Mutating a nanobody against a GyrI-like protein from Methanosarcina

Target, a GyrI-like small molecule binding domain-containing protein: MRAMPAARVVSVIYRGPYPGVEAVYNRVFSYLEENNLETFGPSRELYFSDPAEVPEEELTTETQIQVRER

Starting nanobody, numbered sequentially along the chain: QVQLQESGGGLVQPGGSLRLSCAASGSTDGIRYYGWYRQDPGKGRELVALIFSGGSALYAGSVKGRFTISRDNAKNTVYLEMSSLKPEDTAVYYCNAYVGISGRPPRHFWGQGTQVTVSS

Here is the predicted structure of the unmutated complex.
């Protein structure tokens, strides 16, 4: 039996229009490279804003990426 | 709206190469990126590569330098060129499109998957 290291999640909150998602992913992956991390397992996106009720510039999305040491 | 169909999977020896294709049909409005994901039985889908509407691409560390994602806008097709394949690359590979249109909830669309098996 072997103890497993705790799972690590990189989380980024983005406020803005949906096309800005590219910059979010670029920033996250740069962070992973700088910190010798790699993606590991599922990712998910959480949407906190109703796009019918909220201006594009105030839409709020969280991107969560599970990672591990390289 | 958008429908995705993968092809190109198969059985290949370690060190071999494959090219996966993902044909997009229907409405492609609002696609912010395409992605390739892969899944082992009993596990979640793991990100492999993304290609954004602006043309930049990102790769999972485990495939960087071996896999290349690209797109042909005239054919509405996304490719994954896989080389130096390893047994741990064995998985079902899924094409994904992320659609974000102003005023609407964003959505992910998925293909049916194509099996890649790397075994001697």
């Amino acid at each position: 039996m072997r103890a497993m290291p705790a799972a690590r999640v990189v989380s980024v909150i983005y406020r803005g229009p949906y096309p800005g998602v590219e910059a979010v992913y670029n920033r996250v992956f740069s962070y992973l490279e700088e910190n010798n991390l790699e993606t590991f397992g599922p990712s998910r996106e959480l949407y906190f804003s109703d796009p019918a009720e909220v201006p594009e510039e105030e839409l709020t999305t969280e991107t969560q990426i599970q990672v591990r040491e390289r | 709206q958008v429908q995705l169909q993968e092809s190109g999977g198969g059985l290949v020896q370690p060190g071999g190469s494959l090219r996966l294709s993902c044909a997009a049909s229907g409405s492609t409005d609002g696609i912010r990126y395409y992605g390739w994901y892969r899944q082992d039985p009993g596990k979640g889908r793991e990100l492999v590569a993304l290609i954004f509407s602006g043309g930049s691409a990102l790769y999972a560390g485990s495939v960087k330098g071996r896999f290349t994602i690209s797109r042909d806008n005239a054919k509405n097709t996304v490719y994954l060129e896989m080389s130096s394949l390893k047994p741990e690359d064995t998985a079902v590979y899924y094409c994904n499109a992320y659609v974000g249109i102003s005023g609407r909830p964003p959505r992910h669309f998925w293909g049916q998957g194509t099996q890649v098996t790397v075994s001697s």

All structures and effects on binding here are computed predictions, not measurements.

Mutant 1. When S56G and S102I are introduced into the starting design, our first reference, the predicted complex is weaker. Binder Ser56 (CDR2) and Ser102 (CDR3) hydrogen-bond to target Glu22 and Glu56, respectively. Neither replacement has a hydroxyl to offer, but the mutant cannot be placed reliably and the two effects cannot be separated.

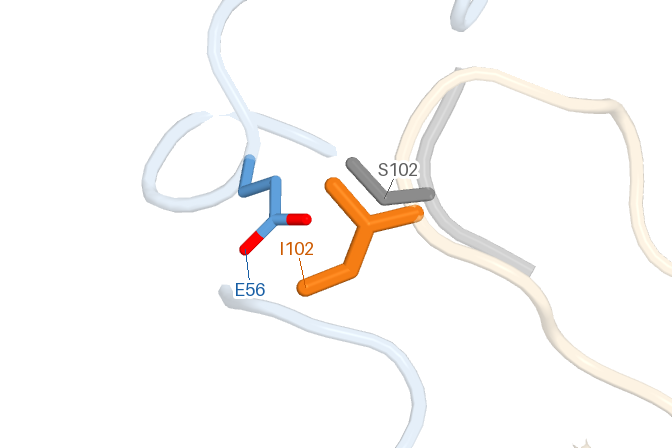
S102I near target Glu56, overlaid on the earlier pose, with the old side chain gray, the new one orange and target residues blue. Throughout, dashed lines are the polar contacts of just the one model drawn; the text follows the consensus of the predictions, so the two can differ.

Mutant 2. With P106Y, predicted affinity goes down. Binder Pro106, in CDR3, rests against target Tyr18 and Tyr47, whereas the mutant has no dependable pose. Proline's compact ring may fit these aromatics while stiffening the loop.

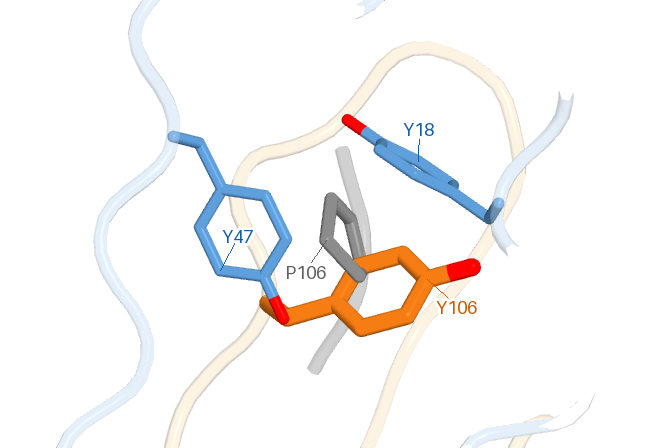
P106Y with target Tyr18 and Tyr47.

Mutant 3. One would expect the Y33R, R104V mutant to bind more weakly than the reference. Binder Tyr33 (CDR1) lies against target Val21 and Tyr25 and hydrogen-bonds to Glu45, while binder Arg104 (CDR3) makes a backbone hydrogen bond with target Tyr18. The new arrangement is uncertain. Arginine may suit that greasy patch poorly, though either mutation could be responsible.

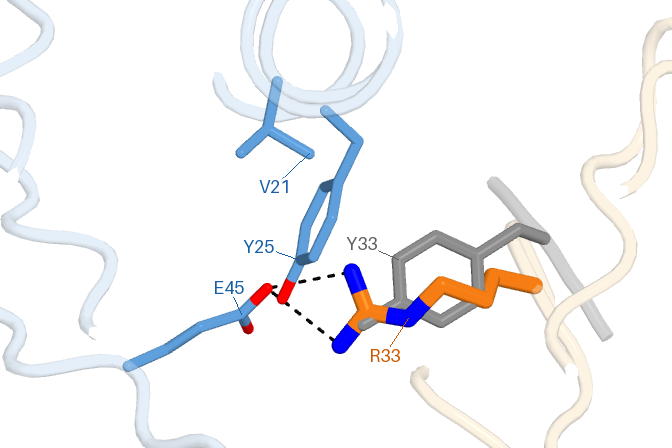
Y33R with target Val21, Tyr25 and Glu45.

Mutant 4. R32K with Y98I is predicted to reduce affinity. Binder Arg32 (CDR1) leans on target Pro19, and binder Tyr98 (CDR3) on target Tyr47. Lysine keeps the charge, while isoleucine gives up a ring and a hydroxyl. No trustworthy pose emerges to show which matters.

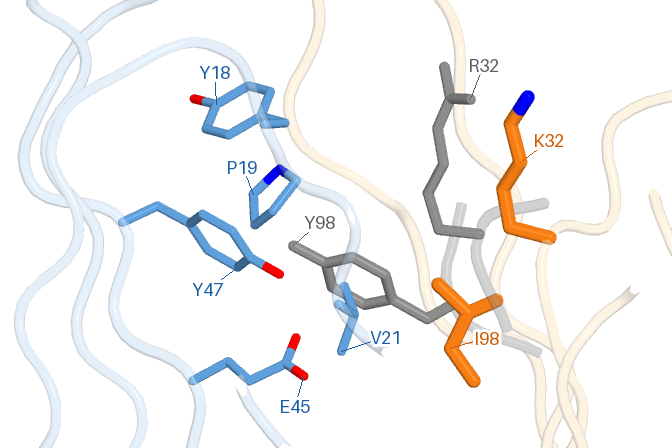
Y98I and R32K with target Tyr18, Pro19, Val21, Glu45 and Tyr47.

Mutant 5. Introducing P106W weakens the modelled complex. The binder proline's fit against target Tyr18 and Tyr47 again gives way to an unresolved pose. As with tyrosine, a large aromatic may need more room than the site offers.

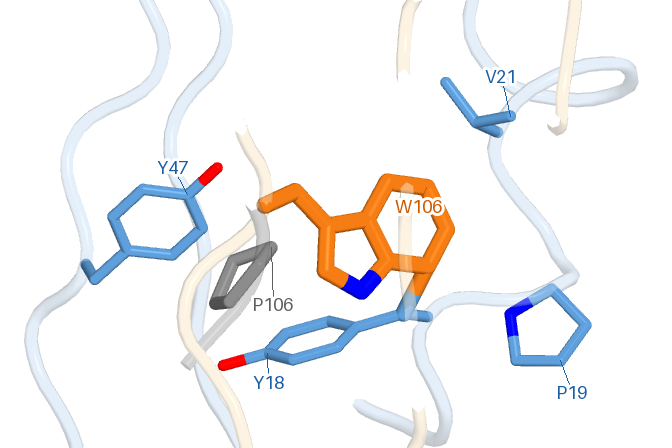
P106W with target Tyr18, Pro19, Val21 and Tyr47.

Mutant 6. With G54S and Y59W, both in CDR2, predicted affinity goes up, and this becomes the reference. Binder Gly54 only grazes target Glu22, whereas serine hydrogen-bonds to it. Binder residue 59 just brushes target Phe29 before and after. A hydroxyl meeting a carboxylate is a plausible explanation, but the mutations are not tested separately.

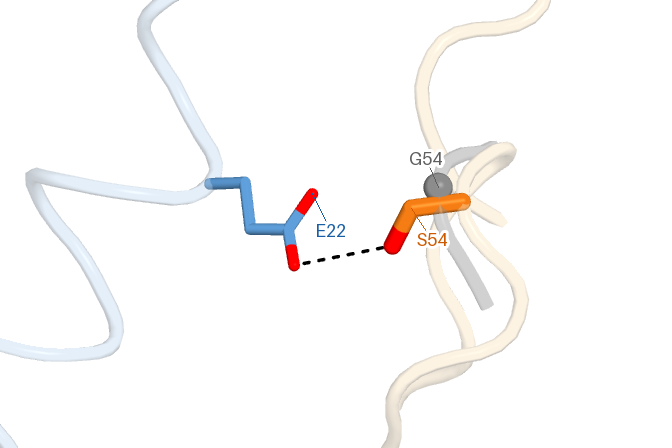
G54S with target Glu22.

Mutant 7. The L58N mutant is expected to bind less tightly than the reference. Binder Leu58, in CDR2, covers Tyr25 and Phe29 on a target helix; with asparagine the binding geometry is unclear. A polar amide is probably a poor partner for this aromatic surface.

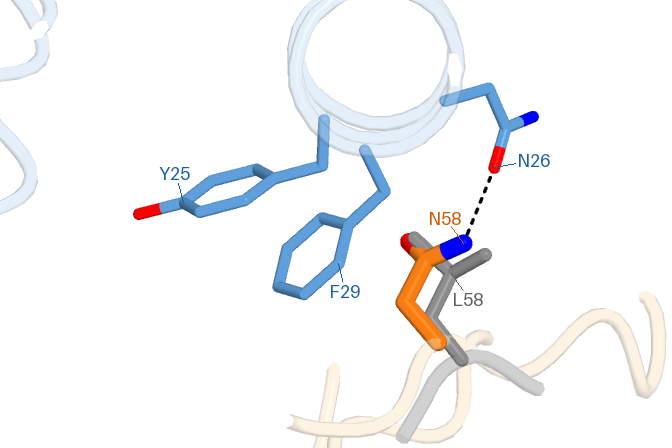
L58N with target Tyr25, Asn26 and Phe29.

Mutant 8. G100R is predicted to be strongly affinity-reducing. Binder Gly100, in CDR3, hardly reaches target Tyr18, and the mutant has no reliable placement. So slight a contact does not explain the loss; the loop may need glycine's small size or backbone freedom.

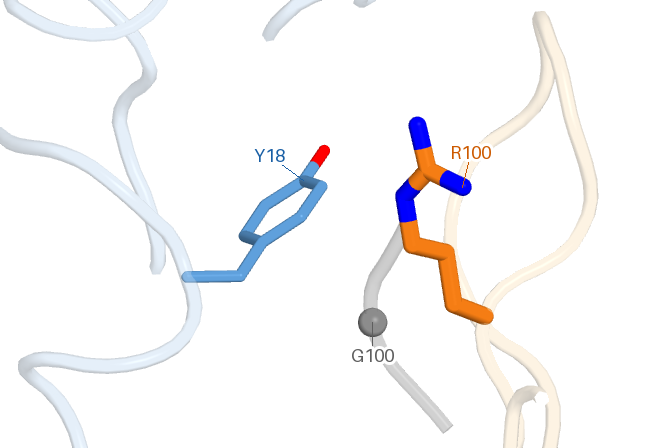
G100R with target Tyr18.

Mutant 9. When F52M and L58T are introduced, the computed complex is much weaker. In the reference's CDR2, Phe52 sits against target Glu22 and Tyr25, and Leu58 against target Tyr25 and Phe29. The mutant's pose is undetermined. Trading a flat ring for a flexible chain, and leucine for a shorter polar residue, may jointly strip cover from the helix.

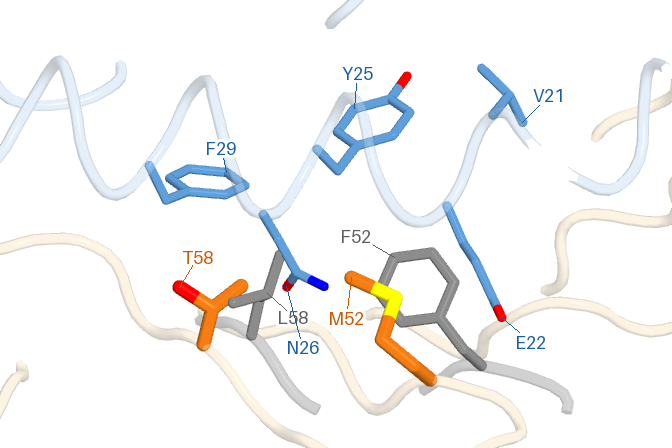
F52M and L58T with target Val21, Glu22, Tyr25, Asn26 and Phe29.

Mutant 10. With I101P, predicted affinity drops sharply. Binder Ile101 only skims target Tyr18, and no convincing pose is found with proline. Contacts say little here, but proline restricts the backbone and removes its amide hydrogen, which could distort CDR3.

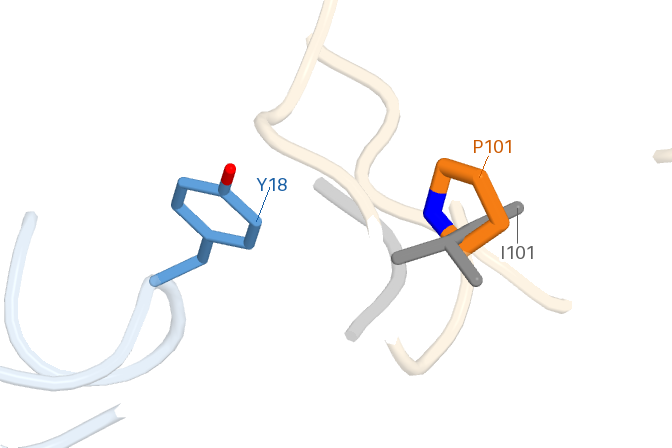
I101P near target Tyr18, overlaid on the earlier pose.

Mutant 11. One would expect R32L to bind far more tightly, and it becomes the reference. Where binder Arg32 rests on target Pro19, leucine also reaches Tyr18 and Val21, suggesting that this patch prefers a hydrocarbon to a charge. The interface shifts too: binder Pro105 settles against target Tyr47, which gains hydrogen bonds from binder Tyr98 and through the backbone with binder Pro106. Hydrogen bonds from binder Tyr33, Ser102 and Arg104 to target Glu45, Glu56 and Tyr18, respectively, disappear, so they seem dispensable here.

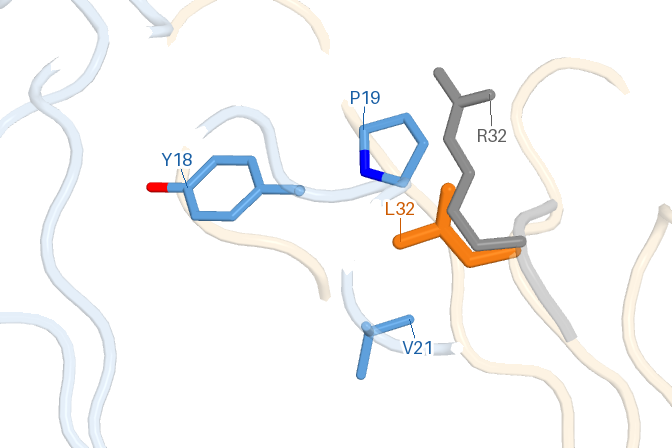
R32L with target Tyr18, Pro19 and Val21.

Mutant 12. L58P is predicted to reduce affinity greatly. Proline keeps the binder's contact with target Phe29 but loses Tyr25, and binder Tyr33 and Tyr98 both leave target Val21. New hydrogen bonds, binder Leu47 to target Thr39 through the backbone and binder Ser56 to target Asn26, do not compensate. Leucine's greasy reach across both rings seems to be what every replacement lacks.

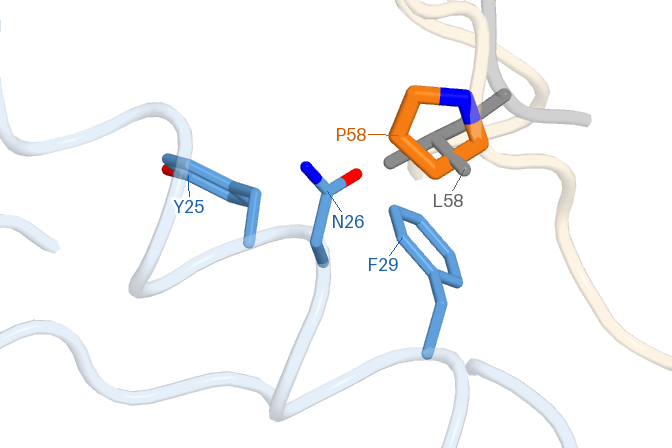
L58P with target Tyr25, Asn26 and Phe29.

Mutant 13. Introducing Y98Q loosens the predicted complex. Glutamine preserves binder Tyr98's hydrogen bond to target Tyr47, but not its packing against Val21 and Glu45. Binder Tyr33 regains its bond to target Glu45, while binder Pro106 loses its bond to target Tyr47 and binder His108 its packing against target Glu45. The ring apparently matters as well as the polar tip.

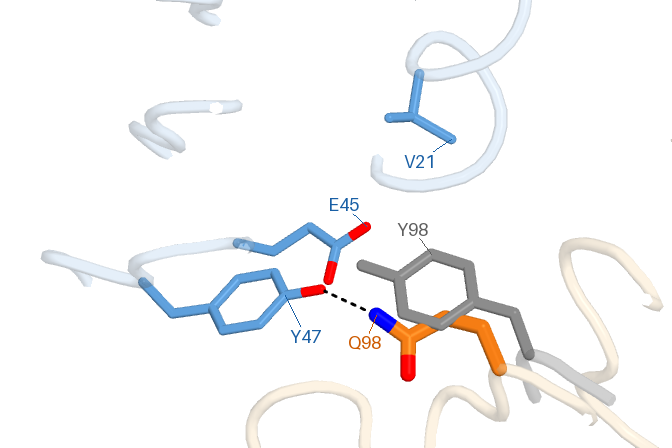
Y98Q with target Val21, Glu45 and Tyr47.

Mutant 14. With W59A, predicted affinity rises, and this becomes the reference. Tryptophan and alanine at this binder position both make only glancing contact with target Phe29, so the contacts do not explain the gain.

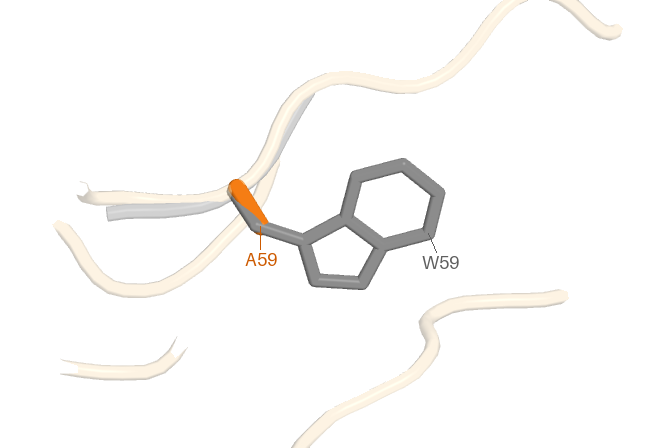
W59A, with no target residue close enough to draw.

Mutant 15. The H108Y mutant is expected to bind more weakly than the reference. Histidine and tyrosine at this CDR3 position both hydrogen-bond to target Glu45 and press against it. The contacts leave the loss unexplained, although the smaller ring may fit better.

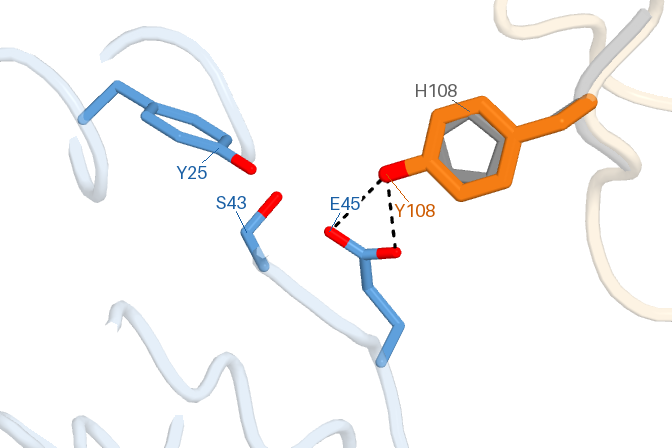
H108Y with target Tyr25, Ser43 and Glu45.

Mutant 16. A59I is predicted to be roughly affinity-neutral, so the reference keeps alanine. Either binder side chain scarcely meets target Phe29, and the added bulk appears to find nothing useful to cover.

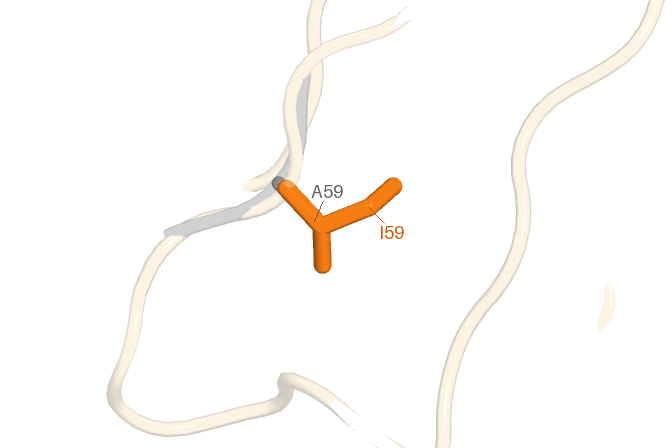
A59I, with no target residue near enough to show.

Mutant 17. When G103W and P106V are introduced into CDR3, the modelled complex is far weaker. Binder residue 103 remains marginal, near target Pro51 and Ala52. Binder Val106 still lies against target Tyr18 and Tyr47 but lacks the backbone bond to Tyr47. Binder Leu32 takes over target Val21 from binder Tyr33, and binder His108 stops packing against target Glu45. Added hydrogen bonds from binder Tyr33 and Tyr37 to target Glu45 and Ser43, respectively, do not make up for this. Either mutation could have reshaped the loop.

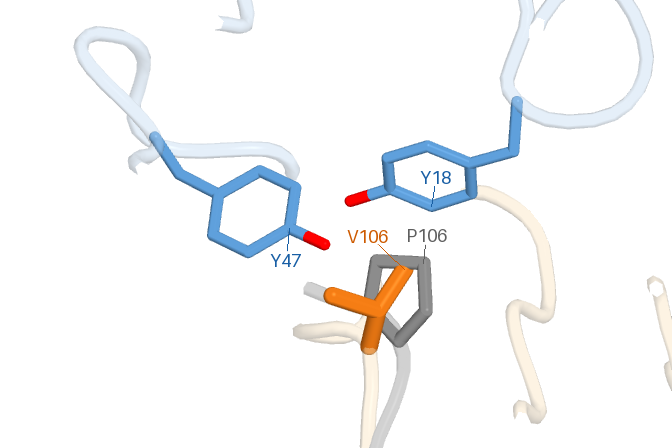
P106V with target Tyr18 and Tyr47.

The best design is mutant 14, carrying R32L, G54S and Y59A relative to the start. Its interface is modelled with confidence, and it is predicted to bind far better than the starting nanobody.

Final sequence: QVQLQESGGGLVQPGGSLRLSCAASGSTDGILYYGWYRQDPGKGRELVALIFSSGSALAAGSVKGRFTISRDNAKNTVYLEMSSLKPEDTAVYYCNAYVGISGRPPRHFWGQGTQVTVSS

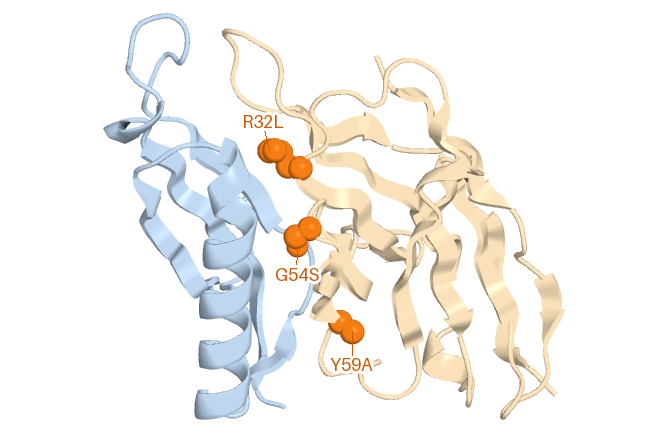
The final complex, with the target pale blue, the binder pale orange and side chains that differ from the start as orange spheres.

The predictions favor nonpolar and aromatic cover for the target's helical surface: binder Leu32 on target Tyr18 and Pro19, binder Tyr33 on target Val21 and Tyr25, and binder Leu58 spanning target Tyr25 and Phe29. Binder Leu50 and Phe52 add to the cover on target Tyr25, and framework Leu47 to that on Phe29. Along the target strand bearing Glu45 and Tyr47, they favor binder Tyr98 for both ring and hydroxyl, histidine at 108, and compact prolines at 105 and 106. Target Glu22 accepts a hydrogen bond from binder Ser54, and target Glu33 forms a salt bridge with framework Lys64, though neither is tested alone.

On the binder, the predictions argue against arginine at 32 or 100, polar residues or proline at 58, proline at 101, large aromatics at 106, and tryptophan at 59, where alanine or isoleucine does better. Above all, they favor preserving close packing over collecting extra hydrogen bonds.